The target is a MoaD/ThiS family protein from a Thermoprotei archaeon, and the sequence shown may be just one domain of it.

Target sequence: MKVNVYFYGVLKKFAGYSHIEVEVEENTSIKKLVRAVIKKINKADFAERFYDRNRDFVKPDIVVLINDKDINLLEGEKTIIKEGNKIVFIPSIHGG

The binder is a nanobody, numbered sequentially along its chain rather than by an antibody scheme.

Starting nanobody: EVQLVESGGGLVQAGGSLRLSCVASGITISKYLLAWYRQPPGNERDWVATITGDMIVYADSVKGRFTVSRDNAKNTLYLQMNSLEPEDTATYYCWDHKNRIWGQGTLVTVSS

Computed backbone of the complex, before any changes:
């Protein structure tokens, strides 16, 4: 299945795209999608800003939206994505 | 402690405008990622917009009608809502992403 992933702020800059289409298996979690995004972008500076090794997920300051809903209002990292979902990553611009 | 207090909600006719305020304490709003959410009656909370630094991202359903701004001197976040429709009826919440803090909400009712 295919999903559309959108990047804002510094993530857009490091990724080199404002949006990408990612192909994943049916019943994929947002956690597994994050791993697929890292592999598809394949840029070290993007991965360093985007991924938190300790959490095996995005950095804590990154907002994750699935169809305009924060994953914290869903099942968190375990939230299952569906065909045609709009996935949005918004990083904090300030370190506070 | 971090607190967010929304105000400015009320009853407004369709096509009308309303400005919501979210007064923050315990944080400096210009240095935090803040958001507006809304909860229509009987429904779940939906994201409306996020502001971080000078970047503002809007949900598709409100683009062109809603504008986020802030007043750093008053430590206040605003949501200007224009061309209101009955579907905009909801309790509106301010959200602090870092601290995971919601405001208490302010009710907006849009009558036809």
């Amino acid at each position: 299945m295919k999903v559309n992933v959108y990047f804002y702020g510094v993530l857009k800059k490091f990724a080199g795209y404002s949006h990408i289409e990612v192909e994943v298996e049916e019943n994929t979690s947002i956690k597994k999608l994050v791993r697929a995004v890292i592999k598809k972008i394949n840029k070290a500076d993007f991965a360093e800003r985007f991924y938190d090794r300790n959490r095996d997920f995005v950095k804590p300051d990154i907002v994750v939206l699935i169809n305009d809903k924060d994953i914290n209002l869903l099942e968190g990292e375990k939230t299952i994505i569906k065909e045609g979902n709009k996935i949005v990553f918004i990083p904090s611009i300030h370190g506070g | 402690e971090v607190q967010l207090v929304e105000s400015g909600g009320g009853l407004v006719q369709a096509g009308g405008s309303l400005r919501l305020s979210c007064v923050a304490s315990g944080i400096t709003i210009s240095k935090y990622l803040l958001a507006w959410y809304r909860q229509p009656p009987g429904n779940e909370r939906d994201w409306v917009a996020t502001i971080t630094g000078d970047m503002i991202v809007y949900a598709d359903s409100v683009k062109g009608r809603f504008t986020v701004s802030r007043d750093n001197a008053k430590n206040t976040l605003y949501l200007q809502m224009n061309s209101l429709e009955p579907e905009d009826t909801a309790t509106y919440y301010c959200w602090d992403h870092k601290n995971r803090i919601w405001g208490q909400g302010t009710l907006v009712t849009v009558s036809s």

The site on the target combines nonpolar strand residues (V63, L65, I90), the Y8–G9 loop, a charged stretch from D68 to D70, helical L73 and the tail from S92 to G96. All structures and binding changes here are computed predictions, not experimental observations. Each design makes substitutions in the parent sequence, meaning the best binder so far, and is ranked against it.

## Design 1

What happens when binder CDR2 takes both G53→R and V57→I?

The design ranks far lower, and no reliable pose is predicted. In the parent sequence, G53 grazes the target's I93 and H94, while V57 rests against its Y8 and I90. A long arginine may not fit where glycine sits, but the two effects cannot be separated here.

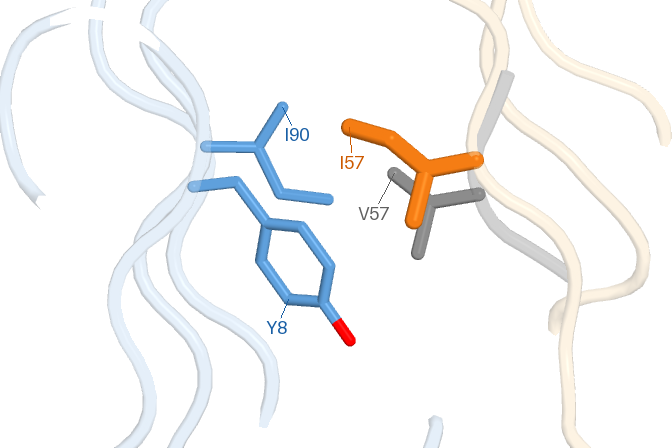
V57→I beside target Y8 and I90, with the old side chain in gray, the new one in orange and target residues in blue. Here and below, any dashes link polar atoms that lie close in one sampled model; only those that persist from model to model count as bonds in the text.

## Design 2

How does V57→I fare alongside T52→Q, also in CDR2?

This pair ranks far lower too, with no dependable placement on the target. The original T52 lies against target I93 and hydrogen-bonds to its backbone. Glutamine can also form hydrogen bonds, but its polar group sits farther out and may overshoot.

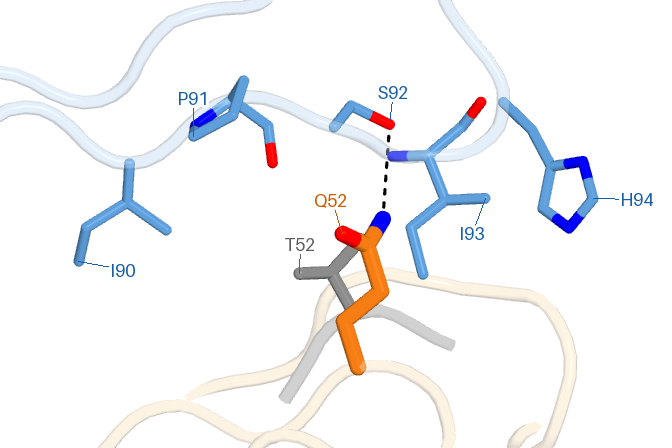
T52→Q with target residues I90 to H94.

## Design 3

What does T52→Q do by itself?

Alone, it still ranks far lower and leaves the pose uncertain. This substitution is therefore enough to account for the previous result, which says little about isoleucine at 57.

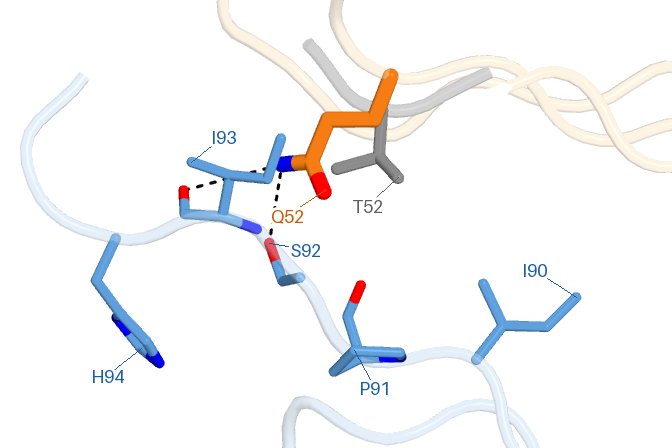
T52→Q near target S92, I93 and H94.

## Design 4

What follows from Y32→H in CDR1?

The design ranks higher and becomes the parent sequence. Tyrosine leans on target G96, whereas H32 hydrogen-bonds through its backbone to target H94. Binder R100 gains a hydrogen bond to the target's P60 backbone, and binder W102 meets target L73. Meanwhile, binder T52 and M55 stop packing against target I93, and binder K98 leaves target G96. The smaller ring may let the nanobody settle differently against the tail.

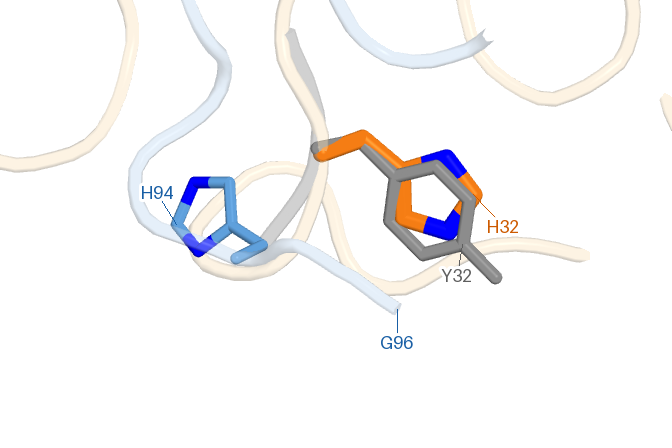
Y32→H with target H94 and G96.

## Design 5

How does M55→W in CDR2 compare?

It ranks far lower, without a trustworthy pose. Methionine lies against the target's Y8 and G9. Its flexible chain can probably follow that loop in a way that a broad, rigid indole cannot.

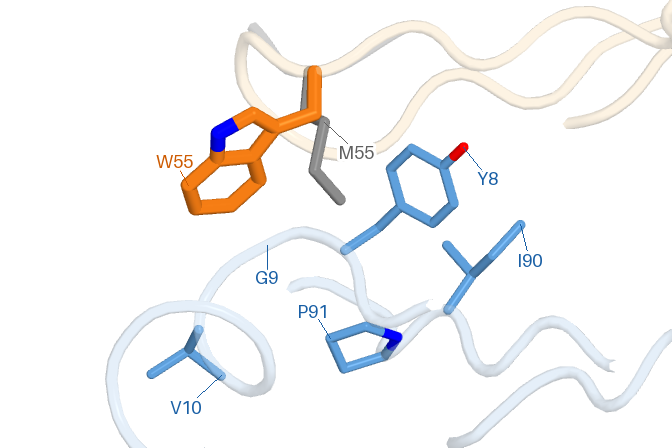
M55→W with target Y8, G9, V10, I90 and P91.

## Design 6

What is the effect of L33→Y in CDR1?

The result ranks far lower, and the complex cannot be placed with confidence. Leucine nestles against target V63 and S92, where a longer aromatic side chain with a polar tip may find too little room.

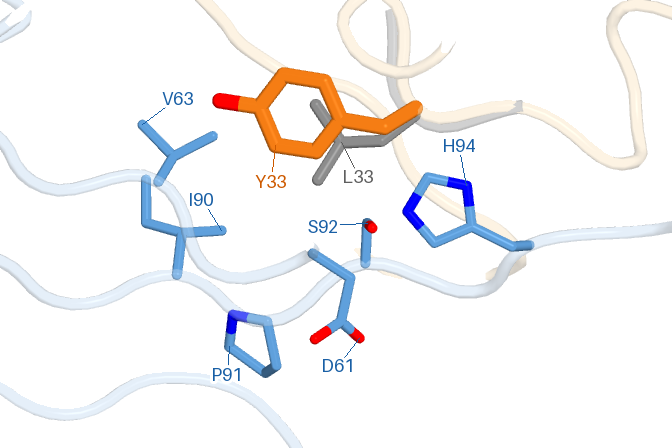
L33→Y among target residues including V63 and S92.

## Design 7

What about L33→A combined with K98→R in CDR3?

Together they rank far lower. Alanine only skims target V63 and S92, which leucine covers. K98 has no stable partner, and arginine merely brushes target H94 and G95. Binder R45 also loses target L73, and binder R100 its bond to target P60. Lost nonpolar packing at 33 is a plausible cause, though neither substitution is isolated.

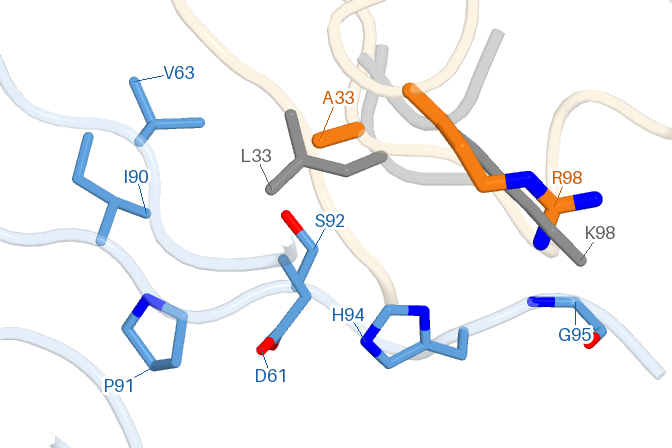
L33→A and K98→R near target V63, S92, H94 and G95.

## Design 8

How do G53→Y and V57→Y play out in CDR2?

The double tyrosine design ranks far lower and has no convincing pose. One ring replaces a glycine close to target I93 and H94, and the other a compact valine against target Y8 and I90. Either could crowd the interface.

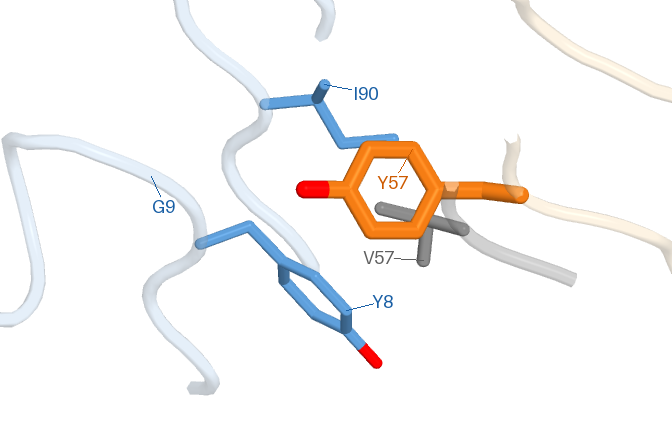
V57→Y with target Y8, G9 and I90.

## Design 9

Where does T52→D leave the binder?

It ranks far lower, although the contacts look promising. Aspartate keeps the hydrogen bond to the target's I93 backbone, trades packing on S92 for I93 and adds a hydrogen bond to H94. Binder M55 shifts from target G9 to I90. These contacts do not explain the drop, but partly burying a charge may cost more than the new bond returns.

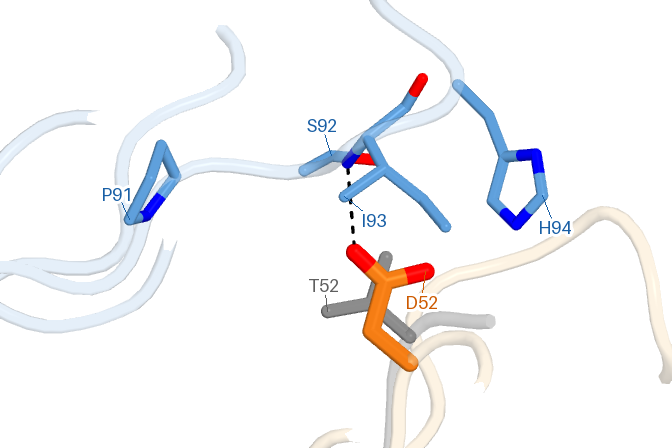
T52→D with target P91, S92, I93 and H94.

## Design 10

What comes of H97→W in CDR3?

Tryptophan ranks far lower. Histidine sits against target D61 and V63 and hydrogen-bonds to the P60 backbone, while tryptophan touches the same residues without that bond. Binder Y37 also loses its hydrogen bond and packing with target D70, and binder R45 loses target L73. The larger ring seems to disturb the neighboring framework contacts.

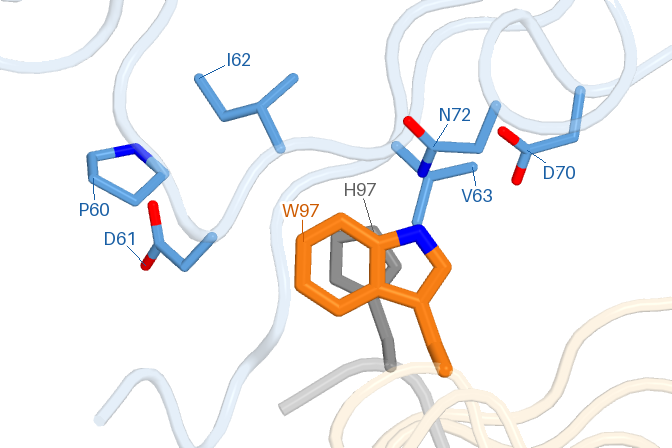
H97→W among target residues including P60, D61, V63 and D70.

## Design 11

How does K31→P in CDR1 turn out?

This design ranks far lower. Lysine scarcely reaches target H94, whereas proline packs against it and makes a backbone hydrogen bond to it. Binder R100, however, loses its bond to the target's P60 backbone. The local gains do not explain the result; proline's restricted backbone may strain the loop.

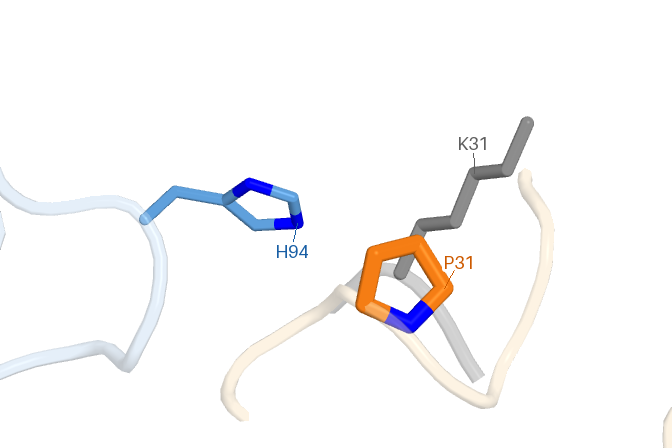
K31→P beside target H94.

## Design 12

What happens with S30→E in CDR1 and G53→T in CDR2?

The combination ranks far lower. The backbone hydrogen bond from S30 to target H94 disappears, and T53 makes only glancing contact with target I93. Binder T52 and R100 lose their bonds to the backbones of target I93 and P60, respectively. A side chain at 53 may push the tail away from T52, but E30 could also be responsible.

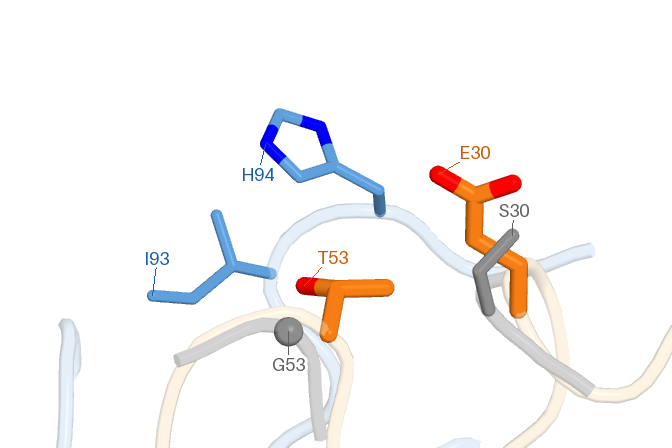
G53→T and S30→E with target I93 and H94.

## Design 13

What does T52→A change?

The design ranks lower, a milder setback than with glutamine or aspartate. Alanine has no hydroxyl to bond with the target's I93 backbone and only grazes P91 to I93. Elsewhere, binder W47 loses its backbone bond to target D68, which binder A59 and D60 now contact. Binder M55 gains target I90, while binder R45 and W102 leave target L73. An undersized residue at 52 appears less costly than a longer or charged one.

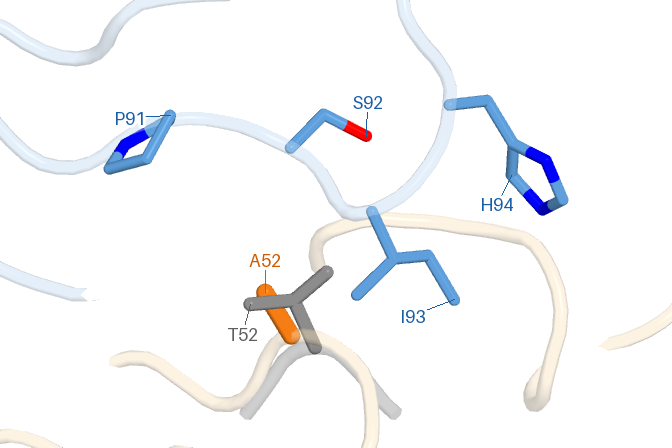
T52→A with target residues P91 to H94.

## Design 14

How do K31→Q and H32→L in CDR1 compare with the parent sequence?

They rank far lower. Neither new residue holds a steady contact, so the backbone bond from H32 to target H94 is gone. Binder T52 regains packing on target I93, but binder H97 loses target P60 and D61, and binder R45 loses target L73. The loss of histidine may matter most, although the pairing leaves that unproven.

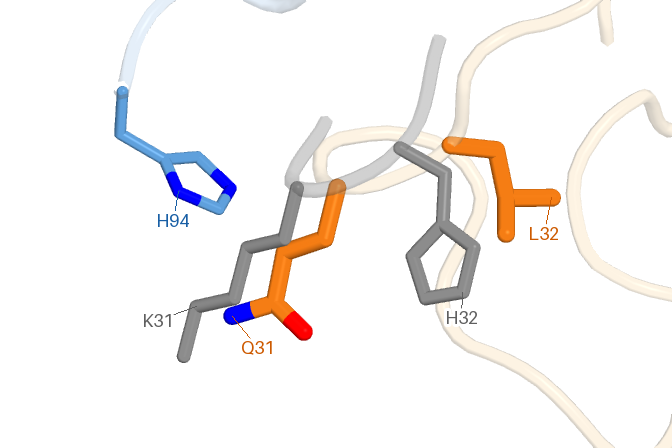
H32→L and K31→Q near target H94.

## Design 15

What results from K31→E in CDR1 together with V57→I in CDR2?

This design ranks higher, and both substitutions pass into the parent sequence. E31 brushes target G95 instead of H94. Isoleucine keeps valine's contacts with target Y8 and I90, and binder T52 and M55 both pack against target I93 again. An extra methylene may fill this nonpolar patch better, but the charge reversal at 31 could contribute too. The result also points to G53→R as the likelier problem in design 1.

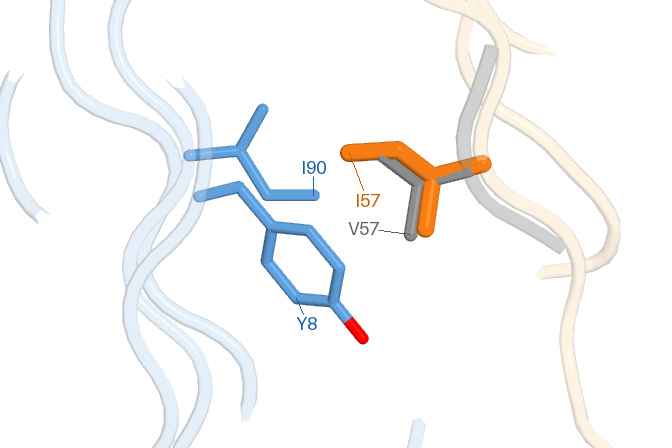
V57→I against target Y8 and I90.

## Design 16

How does the binder respond to T52→I in CDR2 with K98→R in CDR3?

It ranks far lower, and its pose is unresolved. In the current parent sequence, T52 bonds to the target's I93 backbone and K98 touches target G96. Isoleucine is branched like threonine but is larger and lacks the hydroxyl. That fits the other results at 52, though R98 may share the blame.

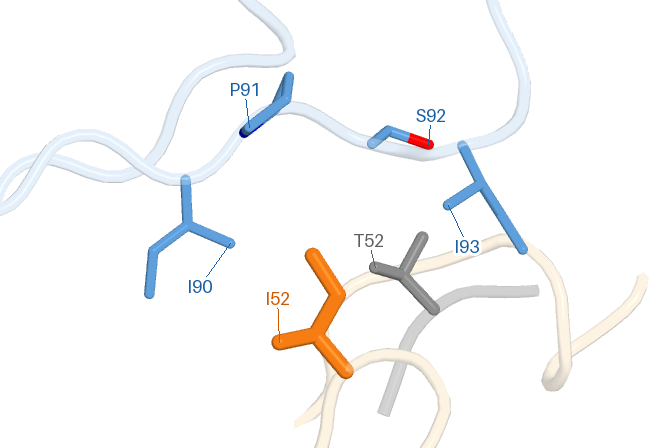
T52→I with target residues I90 to I93.

## Design 17

What is the outcome of W95→H at the base of CDR3?

The design ranks higher and takes over as the parent sequence. Tryptophan only just reaches target D70 and N72, and histidine makes no lasting target contact, so the contacts do not explain the gain. A smaller, more polar ring may simply be easier to accommodate beside these polar residues.

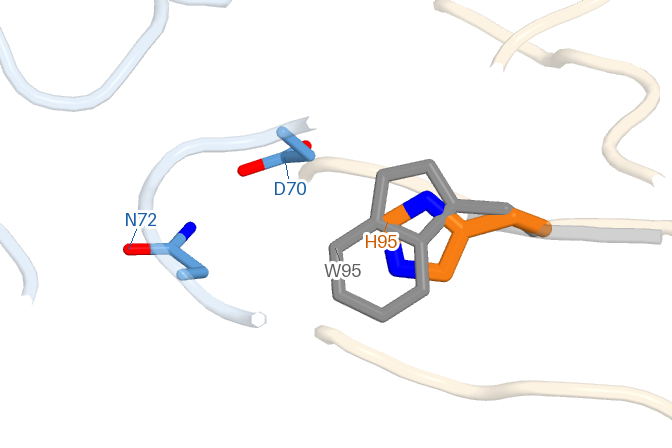
W95→H near target D70 and N72.

## Design 18

What do S30→D in CDR1 and I57→F in CDR2 produce?

The pair ranks far lower, with no credible pose. S30 now only grazes target G95, while I57 sits against target Y8 and I90. As with tyrosine, a ring at 57 may be too bulky, though the aspartate's effect is not separated.

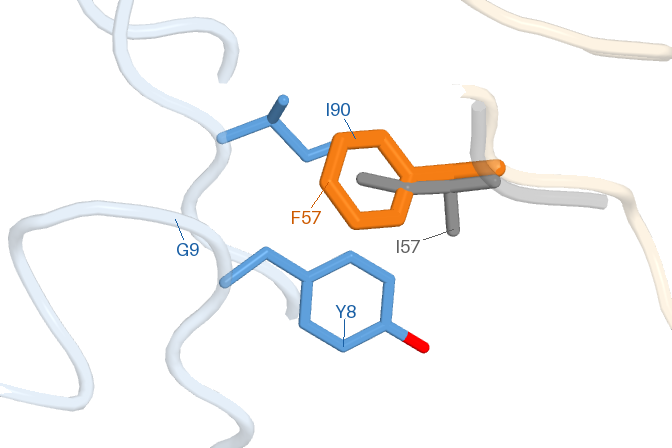
I57→F with target Y8, G9 and I90.

## Design 19

How does I57→F fare when paired with L33→I in CDR1?

Again the design ranks far lower and lacks a reliable pose. Isoleucine matches leucine in size but branches nearer the backbone, which could spoil the fit against target V63 and S92. Phenylalanine against target Y8 and I90 is an equally plausible cause.

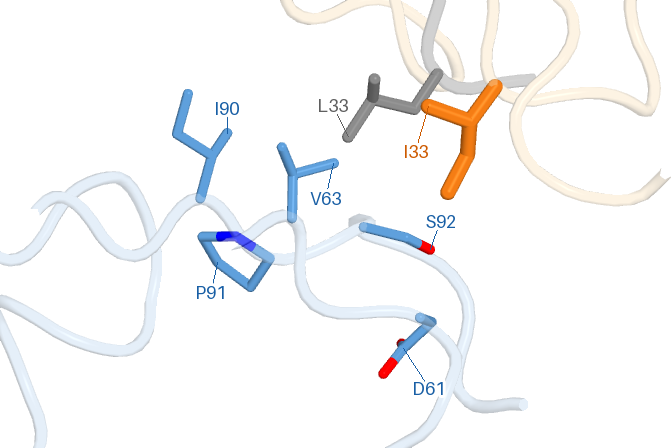
L33→I among target residues including V63 and S92.

## The resulting nanobody

Design 17 is the best overall, carrying K31→E, Y32→H, V57→I and W95→H. It ranks far higher than the starting nanobody, and its interface is predicted with confidence.

Final sequence: EVQLVESGGGLVQAGGSLRLSCVASGITISEHLLAWYRQPPGNERDWVATITGDMIIYADSVKGRFTVSRDNAKNTLYLQMNSLEPEDTATYYCHDHKNRIWGQGTLVTVSS

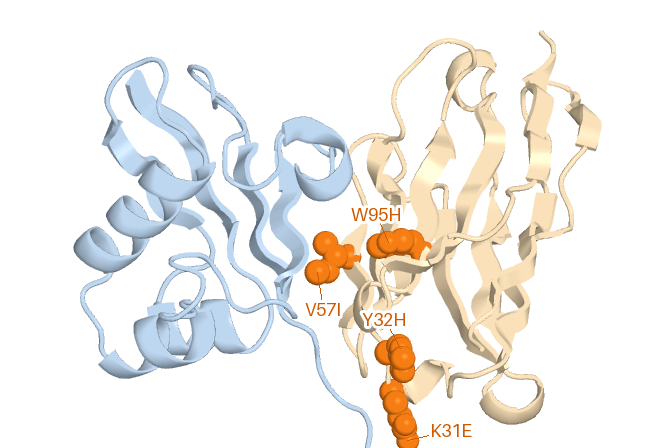
The whole final complex, with the target in pale blue, the binder in pale orange and side chains that differ from the start as orange spheres.

## What this target wants

The predictions favor closely fitting, nonaromatic side chains on the target's nonpolar surface. Binder L33 covers target V63 and S92, T50 and I57 meet target I90, and I57 and flexible M55 lie against target Y8.

They also favor compact polar residues that reach the target's backbone: binder T52 for target I93, and binder H97, supported by R100, for target P60. Histidine is preferred to the original larger rings at binder positions 32 and 95, although neither is a main contact in the final model.

The framework, where these contacts go untested by substitution, supplies the rest. Binder E44 and D46 form salt bridges with target K69, as binder D60 does with target K86. Binder Y37 hydrogen-bonds to target D70, binder W47 packs against target L65 and pairs with the D68 backbone, and binder R45 and W102 cover target L73.

The predictions argue against larger aromatic residues at binder positions 33, 55 and 97, proline at 31 and every tested replacement for T52. Rings at 57 and side chains at 53 also look unfavorable, though they appear only in paired substitutions. On this target, added bulk or an extra local contact often comes with a lower rank, so the modelled fit of the whole interface is the better guide.